The target is the osmotically inducible protein OsmC from Vibrio.

Target sequence: MGIRVKPEQYGPIIAELRDNNVIYFGLKGTELTTSPPFDRPANMLLYSVASCLILSLQAVAKRKKIAIDPFHIEISAHKGAKLPIQIVQYDVVLSSSIHTDREIAASLLKSAKAICTVSNSLSGQFNLSVK

Starting minibinder: MSKEEIREEIIEEIINDIEEAKDILYTILPKEPGSPENQAVAADFLSGFAEMLKRKIRRLLAQ

Backbone model:
């Protein structure tokens, strides 16, 4: 029997937009499904953020007439130590598969975050990157 | 694992999830009654959480 450890981090979760224009969800390293797993409350929030960002990325790309390829978003979240306990930081990683130009990919993500109402309704800092 | 041990694990999981949901609500409504947008995000979160709890309670009752 192992000691139960309360995590200071949630995720990483994956949300992946595939060729069929359907979003697949799950924990990093697991099989992804078309319905977000109800694995734990914090991950449900992260799946919502990821879904919102994917839709925002598609909208921004369409508005700017930028062709994008299938991609995924990975999100991890970190708890603060100060009461009340809440998430204080989100690390959002966009896969570079979305576009061959990494500068364009980064610009798309920044623009998507700006219009993403779910993420903008949350406290905490969002760190955005492309890998 | 015995049936009793399995039930205890599910109960503990549910209790931990309720505490985690509280932390998420503080994240959505950080300082004061939120804007309509914050309230909508919180309501959607609570709806999804209710569905998650229902599924876990069904697992518990199936033991």
């Amino acid at each position: 029997m192992g000691i139960r450890v309360k995590p200071e981090q949630y995720g990483p979760i994956i949300a992946e937009l595939r060729d069929n224009n359907v979003i697949y969800f799950g924990l990093k390293g697991t099989e992804l499904t078309t319905s977000p797993p109800f694995d734990r409350p914090a991950n449900m929030l992260l799946y919502s953020v990821a879904s919102c960002l994917i839709l925002s990325l598609q909208a921004v790309a369409k508005r700017k007439k930028i062709a994008i390829d299938p991609f995924h978003i990975e999100i991890s979240a970190h708890k603060g130590a100060k009461l009340p306990i809440q998430i204080v930081q989100y690390d959002v990683v966009l896969s570079s598969s979305i576009h061959t130009d990494r500068e364009i990919a980064a610009s798309l993500l920044k623009s998507a975050k700006a219009i993403c109402t779910v993420s903008n309704s949350l406290s905490g800092q969002f760190n955005l990157s492309v890998k | 694992m015995s049936k009793e041990e399995i039930r205890e694990e599910i109960i503990e999981e549910i209790i931990n999830d309720i505490e985690e949901a509280k932390d998420i609500l503080y994240t959505i409504l950080p300082k004061e009654p939120g804007s309509p947008e914050n309230q909508a995000v919180a309501a959607d979160f609570l709806s999804g959480f209710a569905e998650m709890l229902k599924r876990k309670i069904r697992r518990l009752l199936a033991q």

All structures and outcomes here are computed rather than measured, with each effect judged by comparing predicted interfaces.

## Variant 1: Glu51→Trp

Problem: What does Glu51→Trp, in the binder's second helix, do to the starting design?

Solution: The modelled interaction gets much weaker. Glu51 rests against target Phe38, whereas the tryptophan variant cannot be placed with confidence. Two aromatic rings might seem a natural pair, but the bulky indole may not fit here. The starting design remains the parent sequence, the best so far, on which the next substitution is made.

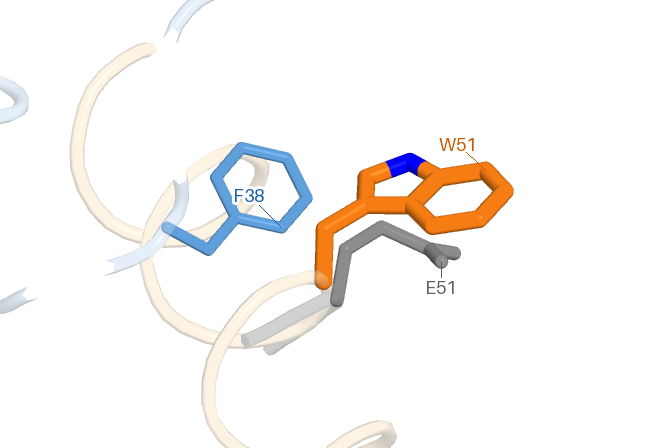
Glu51→Trp is laid onto the parent's pose near target Phe38, with the old side chain gray, the new one orange and target residues blue. Only one of the repeated predictions is pictured each time, with dashes for its possible hydrogen bonds; the description keeps to bonds found in a majority of the models.

## Variant 2: Pro30→Gly

Problem: How does Pro30→Gly, in the loop between the binder's helices, affect the design?

Solution: It is predicted to boost binding. Pro30 only grazes target Gln86 and Ser123, and glycine makes no lasting contact, but nearby binder Ile28 now packs against target Leu122. A more flexible loop may let that hydrophobic pair settle together. This variant becomes the parent sequence.

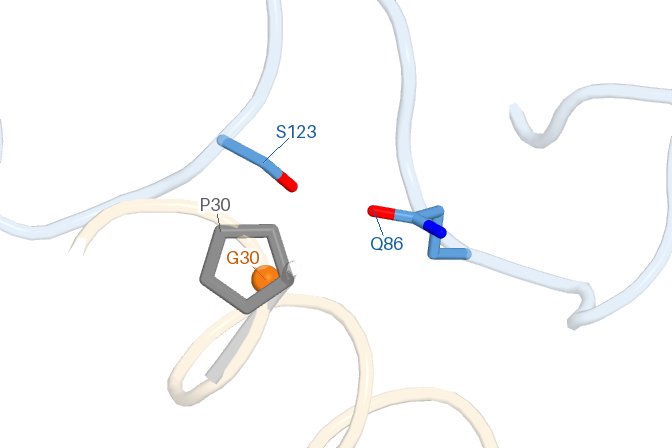
Pro30→Gly is shown with target Gln86 and Ser123.

## Variant 3: Thr27→Ile

Problem: What follows from Thr27→Ile, late in the first helix?

Solution: The variant is far less likely to bind, by the model. Thr27 packs against target Ile87 and hydrogen-bonds to its backbone, while its own backbone bonds to target Ser123. Isoleucine gives no reliable pose. It is branched like threonine but larger and without a hydroxyl, so it probably leaves a backbone group unpaired in a tight space. Thr27 stays.

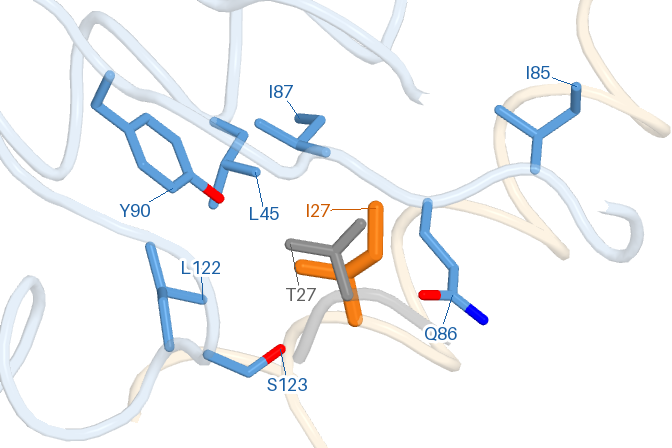
Thr27→Ile is shown among target residues including Ile87, Leu122 and Ser123.

## Variant 4: Glu20→Asp

Problem: How does the first helix respond to Glu20→Asp?

Solution: The result is a much poorer predicted binder. Glu20 forms a salt bridge with target Arg40, hydrogen-bonds to the backbone of Ala42, and packs against Tyr10, Pro41 and Ala42. With aspartate, the model finds no convincing arrangement. The charge is unchanged, so a side chain one carbon shorter probably cannot reach the same partners. Glu20 is kept.

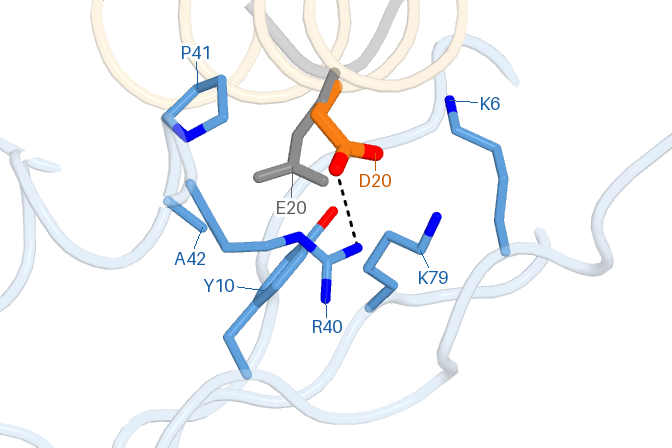
Glu20→Asp is shown with target residues including Tyr10, Arg40, Pro41 and Ala42.

## Variant 5: Phe45→Val

Problem: What is the effect of Phe45→Val in the second helix?

Solution: Predicted binding drops sharply. Phe45 lies against target Pro41, and the valine variant has no dependable pose. Aromatic faces pack well on proline rings, and the smaller valine likely leaves a gap, perhaps also between the binder's own helices. The parent sequence is unchanged.

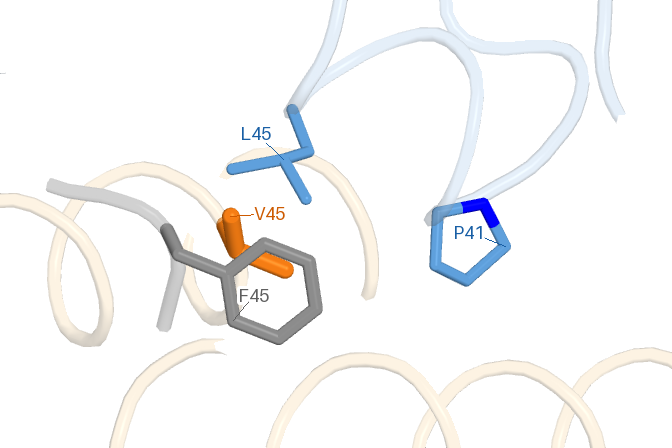
Phe45→Val is shown with target Pro41 and Leu45.

## Variant 6: Met52→Leu

Problem: What happens with Met52→Leu, further along the second helix?

Solution: The modelled interaction is essentially unchanged. Both side chains pack against target Phe38, Arg40, Pro41 and Met44, which suggests that this patch needs a medium-sized hydrophobic group rather than sulfur in particular. With no clear gain, Met52 stays.

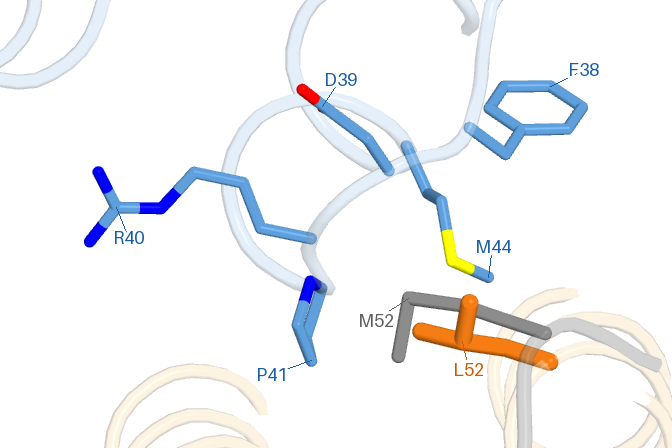
Met52→Leu is shown with target Phe38, Asp39, Arg40, Pro41 and Met44.

## Variant 7: Tyr26→Arg

Problem: How does Tyr26→Arg, in the first helix, compare with the parent sequence?

Solution: It is expected to be a much weaker binder. Tyr26 packs against target Pro84. Arginine still touches that proline and even adds a hydrogen bond to the backbone of target Ile85, so the contacts alone do not explain the loss. A flat ring may simply cover proline better than a flexible, charged chain does. Tyr26 is retained.

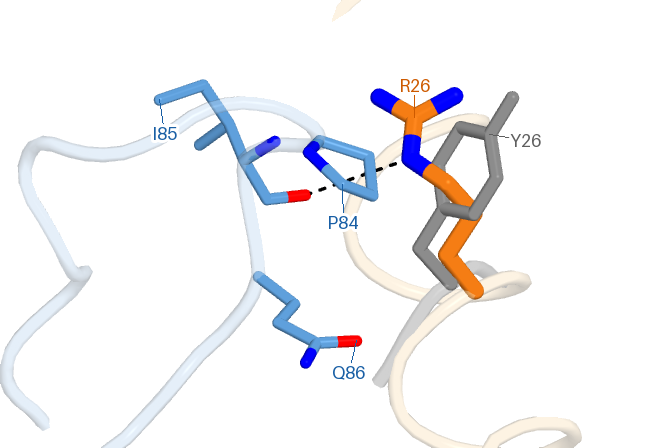
Tyr26→Arg is shown with target Pro84, Ile85 and Gln86.

## Variant 8: Asp23→Ser

Problem: What does Asp23→Ser do in the first helix?

Solution: It is predicted to diminish binding greatly. Asp23 sits against target Ile85, while the serine variant leaves the model unsure of the pose. Serine offers less surface and no charge, but this modest contact does not reveal which loss matters. The substitution is dropped.

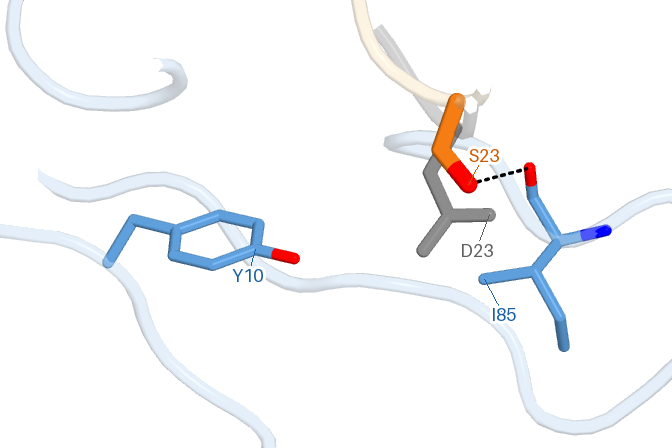
Asp23→Ser is shown with target Tyr10 and Ile85.

## Variant 9: Lys56→Asn

Problem: How does the design fare with Lys56→Asn, late in the second helix?

Solution: The modelled interaction gets far weaker. Lys56 only brushes target Asp39, and asparagine holds no contact. So light a touch hardly accounts for the result, although lost attraction between opposite charges, or asparagine's poorer fit in helices, could contribute. Lys56 remains.

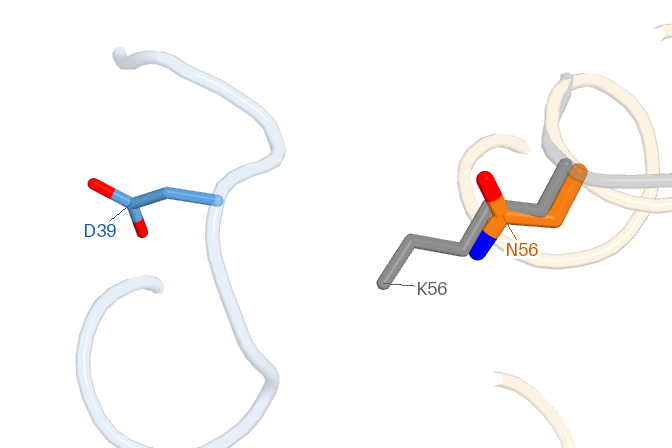
Lys56→Asn is shown with target Asp39.

## Variant 10: Glu20→Lys

Problem: What comes of Glu20→Lys in the first helix?

Solution: By the model, this variant is much less likely to bind. Glutamate's salt bridge to target Arg40 and hydrogen bond to the Ala42 backbone give way to an uncertain pose. Lysine is long, but it cannot accept that bond and would likely repel the arginine. Taken with the aspartate variant, this suggests that both reach and negative charge matter. Glu20 stays.

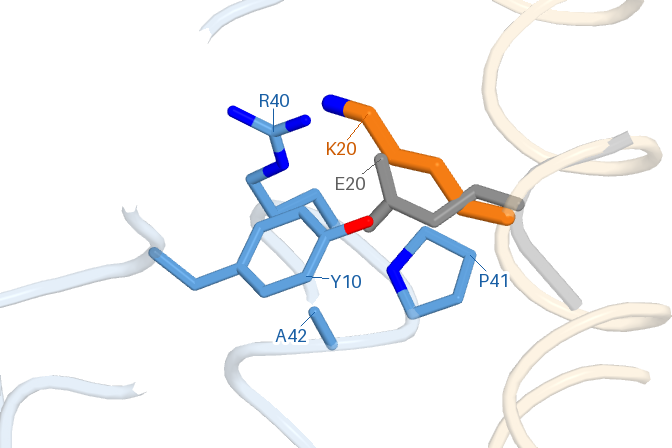
Glu20→Lys is laid onto the parent's pose beside target Tyr10, Arg40, Pro41 and Ala42.

## Variant 11: Glu19→Phe

Problem: What does Glu19→Phe, also in the first helix, change?

Solution: It yields a better predicted binder. Neither side chain keeps a contact with the target, although binder Asn38 now packs against target Ser121. The benefit appears indirect, perhaps a small change in how the binder sits, and the contacts do not establish its cause. Phe19 joins Gly30 in the parent sequence.

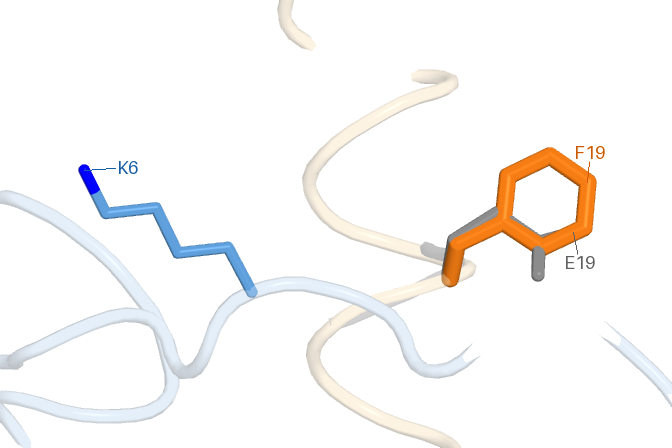
Glu19→Phe is shown with target Lys6.

## Variant 12: Asn38→Ala

Problem: What is the outcome of Asn38→Ala, early in the second helix?

Solution: The modelled interaction gets stronger. Asn38 packs against target Ser121 and hydrogen-bonds to its backbone, whereas alanine scarcely reaches it. Meanwhile, binder Val41 gains packing against target Val118. The small, helix-friendly alanine may let these hydrophobic surfaces meet, outweighing the lost bond. Ala38 is carried into the parent sequence.

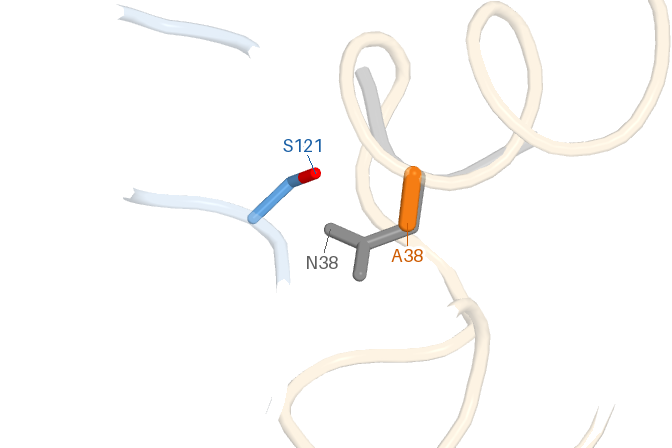
Asn38→Ala is shown with target Ser121.

## Variant 13: Asp17→Ile

Problem: How does Asp17→Ile, in the first helix, affect the design?

Solution: A far weaker binder is expected. Asp17 packs against target Pro41, and the isoleucine variant has no trustworthy pose. Although proline is nonpolar, a branched hydrophobic side chain may crowd it or remove useful polarity, and the contacts cannot distinguish these explanations. Asp17 is kept.

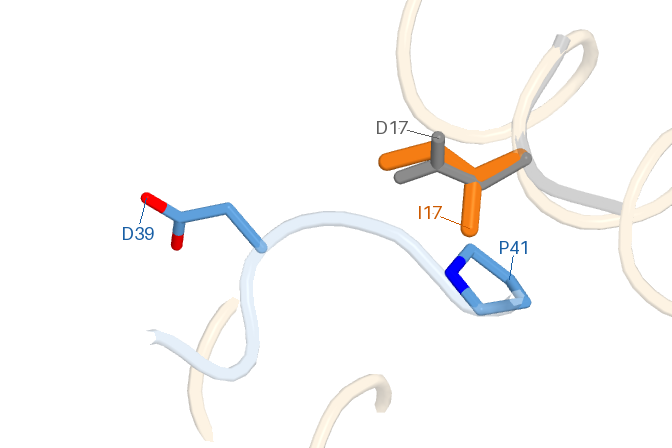
Asp17→Ile is shown with target Asp39 and Pro41.

## Variant 14: Lys31→Thr

Problem: What happens with Lys31→Thr in the binder's loop?

Solution: The substitution is predicted to diminish binding. Lys31 lies along target Leu122 and Ser123 and hydrogen-bonds to the backbone of Asn120. Threonine maintains none of these contacts, probably because it lacks both the long chain and the amino group at its tip. The parent sequence keeps Lys31.

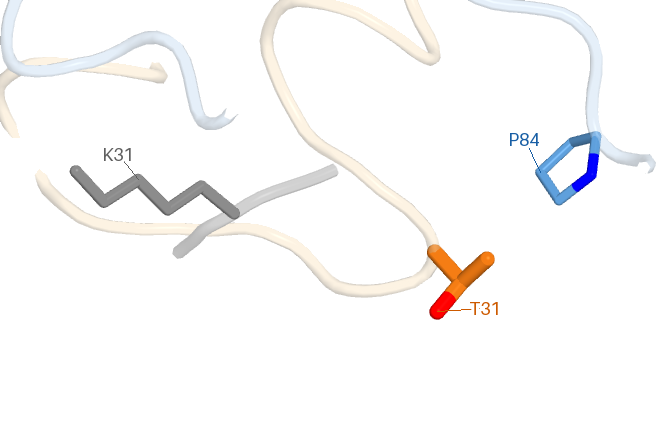
Lys31→Thr is shown with target Pro84, with the parent binder laid onto the new pose.

## Variant 15: Arg55→Val

Problem: What does Arg55→Val do in the second helix?

Solution: Predicted binding stays about level. Arginine and valine both pack against target Phe38, so this contact seems to rely on nonpolar surface more than on positive charge. Valine offers no clear advantage and is not adopted.

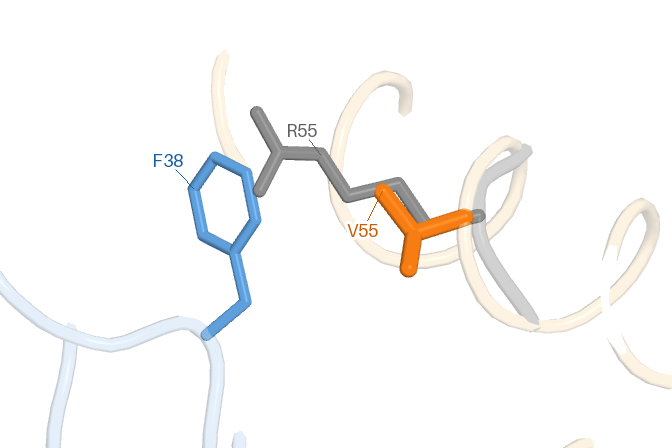
Arg55→Val is shown with target Phe38.

## Variant 16: Ile24→Val

Problem: How does Ile24→Val, in the first helix, compare with the parent sequence?

Solution: The variant is about as likely to bind, by the model. Ile24 packs against target Pro41, Ala42, Leu45 and Ile87. Valine, one carbon smaller, loses only the contact with Ile87, and the remaining hydrophobic packing appears sufficient. Ile24 stays.

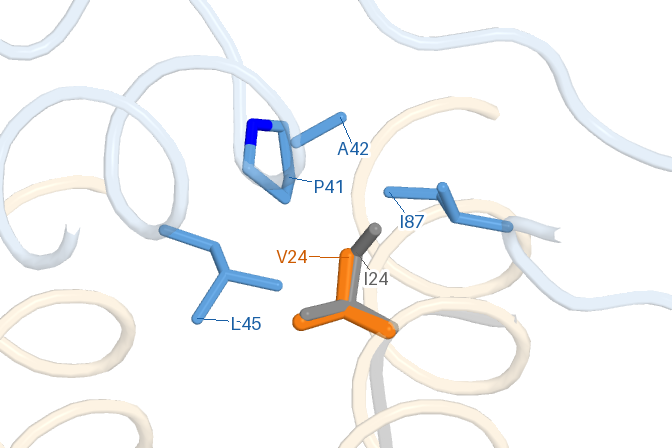
Ile24→Val is shown with target Pro41, Ala42, Leu45 and Ile87.

## Variant 17: Phe49→His

Problem: What follows from Phe49→His in the second helix?

Solution: This is a much poorer predicted binder. Phe49 packs against target Pro41, while histidine makes only glancing contact. Histidine is also aromatic, but its smaller, more polar ring probably covers the proline less well. Phe49 is retained.

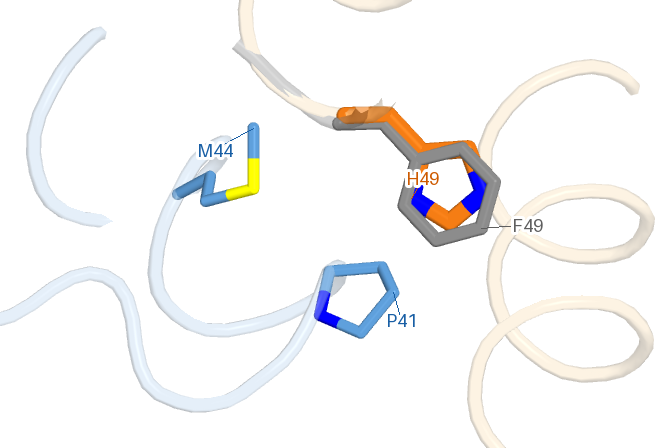
Phe49→His is shown with target Pro41 and Met44.

## Variant 18: Lys31→Glu

Problem: What is the effect of Lys31→Glu in the loop?

Solution: The modelled interaction gets much weaker. Like threonine, glutamate loses lysine's contacts with target Asn120, Leu122 and Ser123. Here the binder also shifts, and the backbone of its Thr27 loses the hydrogen bonds to target Ser123. A carboxylate cannot donate a hydrogen bond to a backbone carbonyl and may be repelled by it, which could explain the larger loss. Lys31 stays.

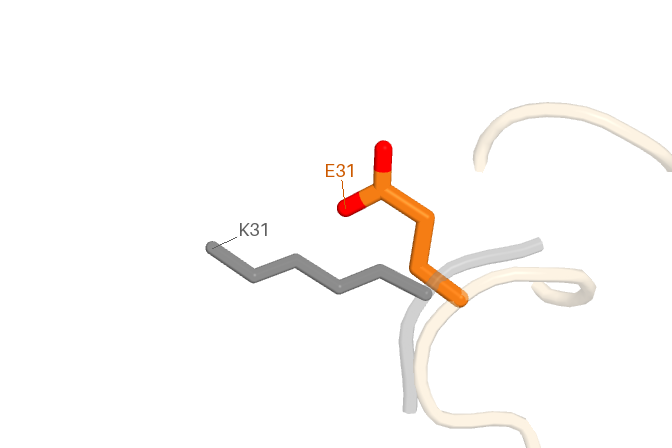
Lys31→Glu is shown with the parent binder laid onto the new pose and no target residue near enough to draw.

## The resulting design

The best design is variant 12, which carries Glu19→Phe + Pro30→Gly + Asn38→Ala. It is expected to be a far stronger binder than the starting design, and its interface is modelled with confidence.

Final sequence: MSKEEIREEIIEEIINDIFEAKDILYTILGKEPGSPEAQAVAADFLSGFAEMLKRKIRRLLAQ

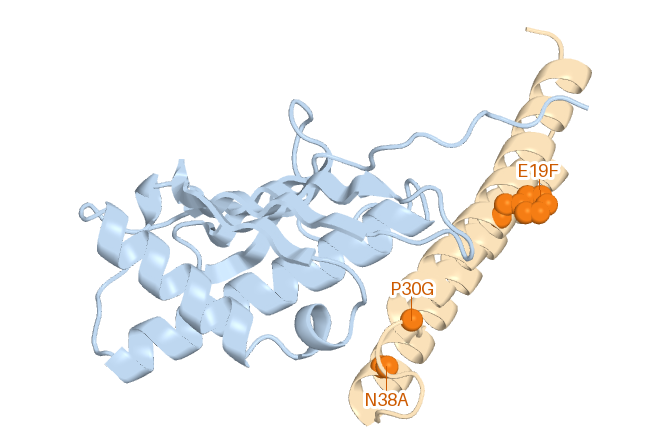
The whole final complex is shown with the target pale blue, the binder pale orange and the side chains that differ from the start as orange spheres.

## What the target wants

The predictions favor a binder that surrounds target Pro41 with Phe45, Phe49, Asp17 and medium-sized hydrophobic side chains: isoleucine or valine at position 24, and methionine or leucine at 52. Binder Glu20 supplies the reach and charge to engage target Arg40 and the Ala42 backbone.

Along target Pro84 to Ile87, they favor the ring of binder Tyr26, along with Asp23 and the hydroxyl of Thr27. Binder Thr27 and Lys31 also secure the target's Asn120 to Ser123 stretch through hydrogen bonds. Small residues at binder positions 30 and 38 appear to help hydrophobic packing on target Leu122 and Val118. Phe19 and Lys56 are favored too, for less clear reasons, and position 55 accepts arginine or valine against target Phe38.

The predictions argue against shortening or reversing the charge of binder Glu20 or Lys31, and against replacing the aromatic rings that face the target's prolines with smaller or more polar groups. They also disfavor isoleucine at binder positions 17 and 27, serine at 23, tryptophan at 51 and asparagine at 56.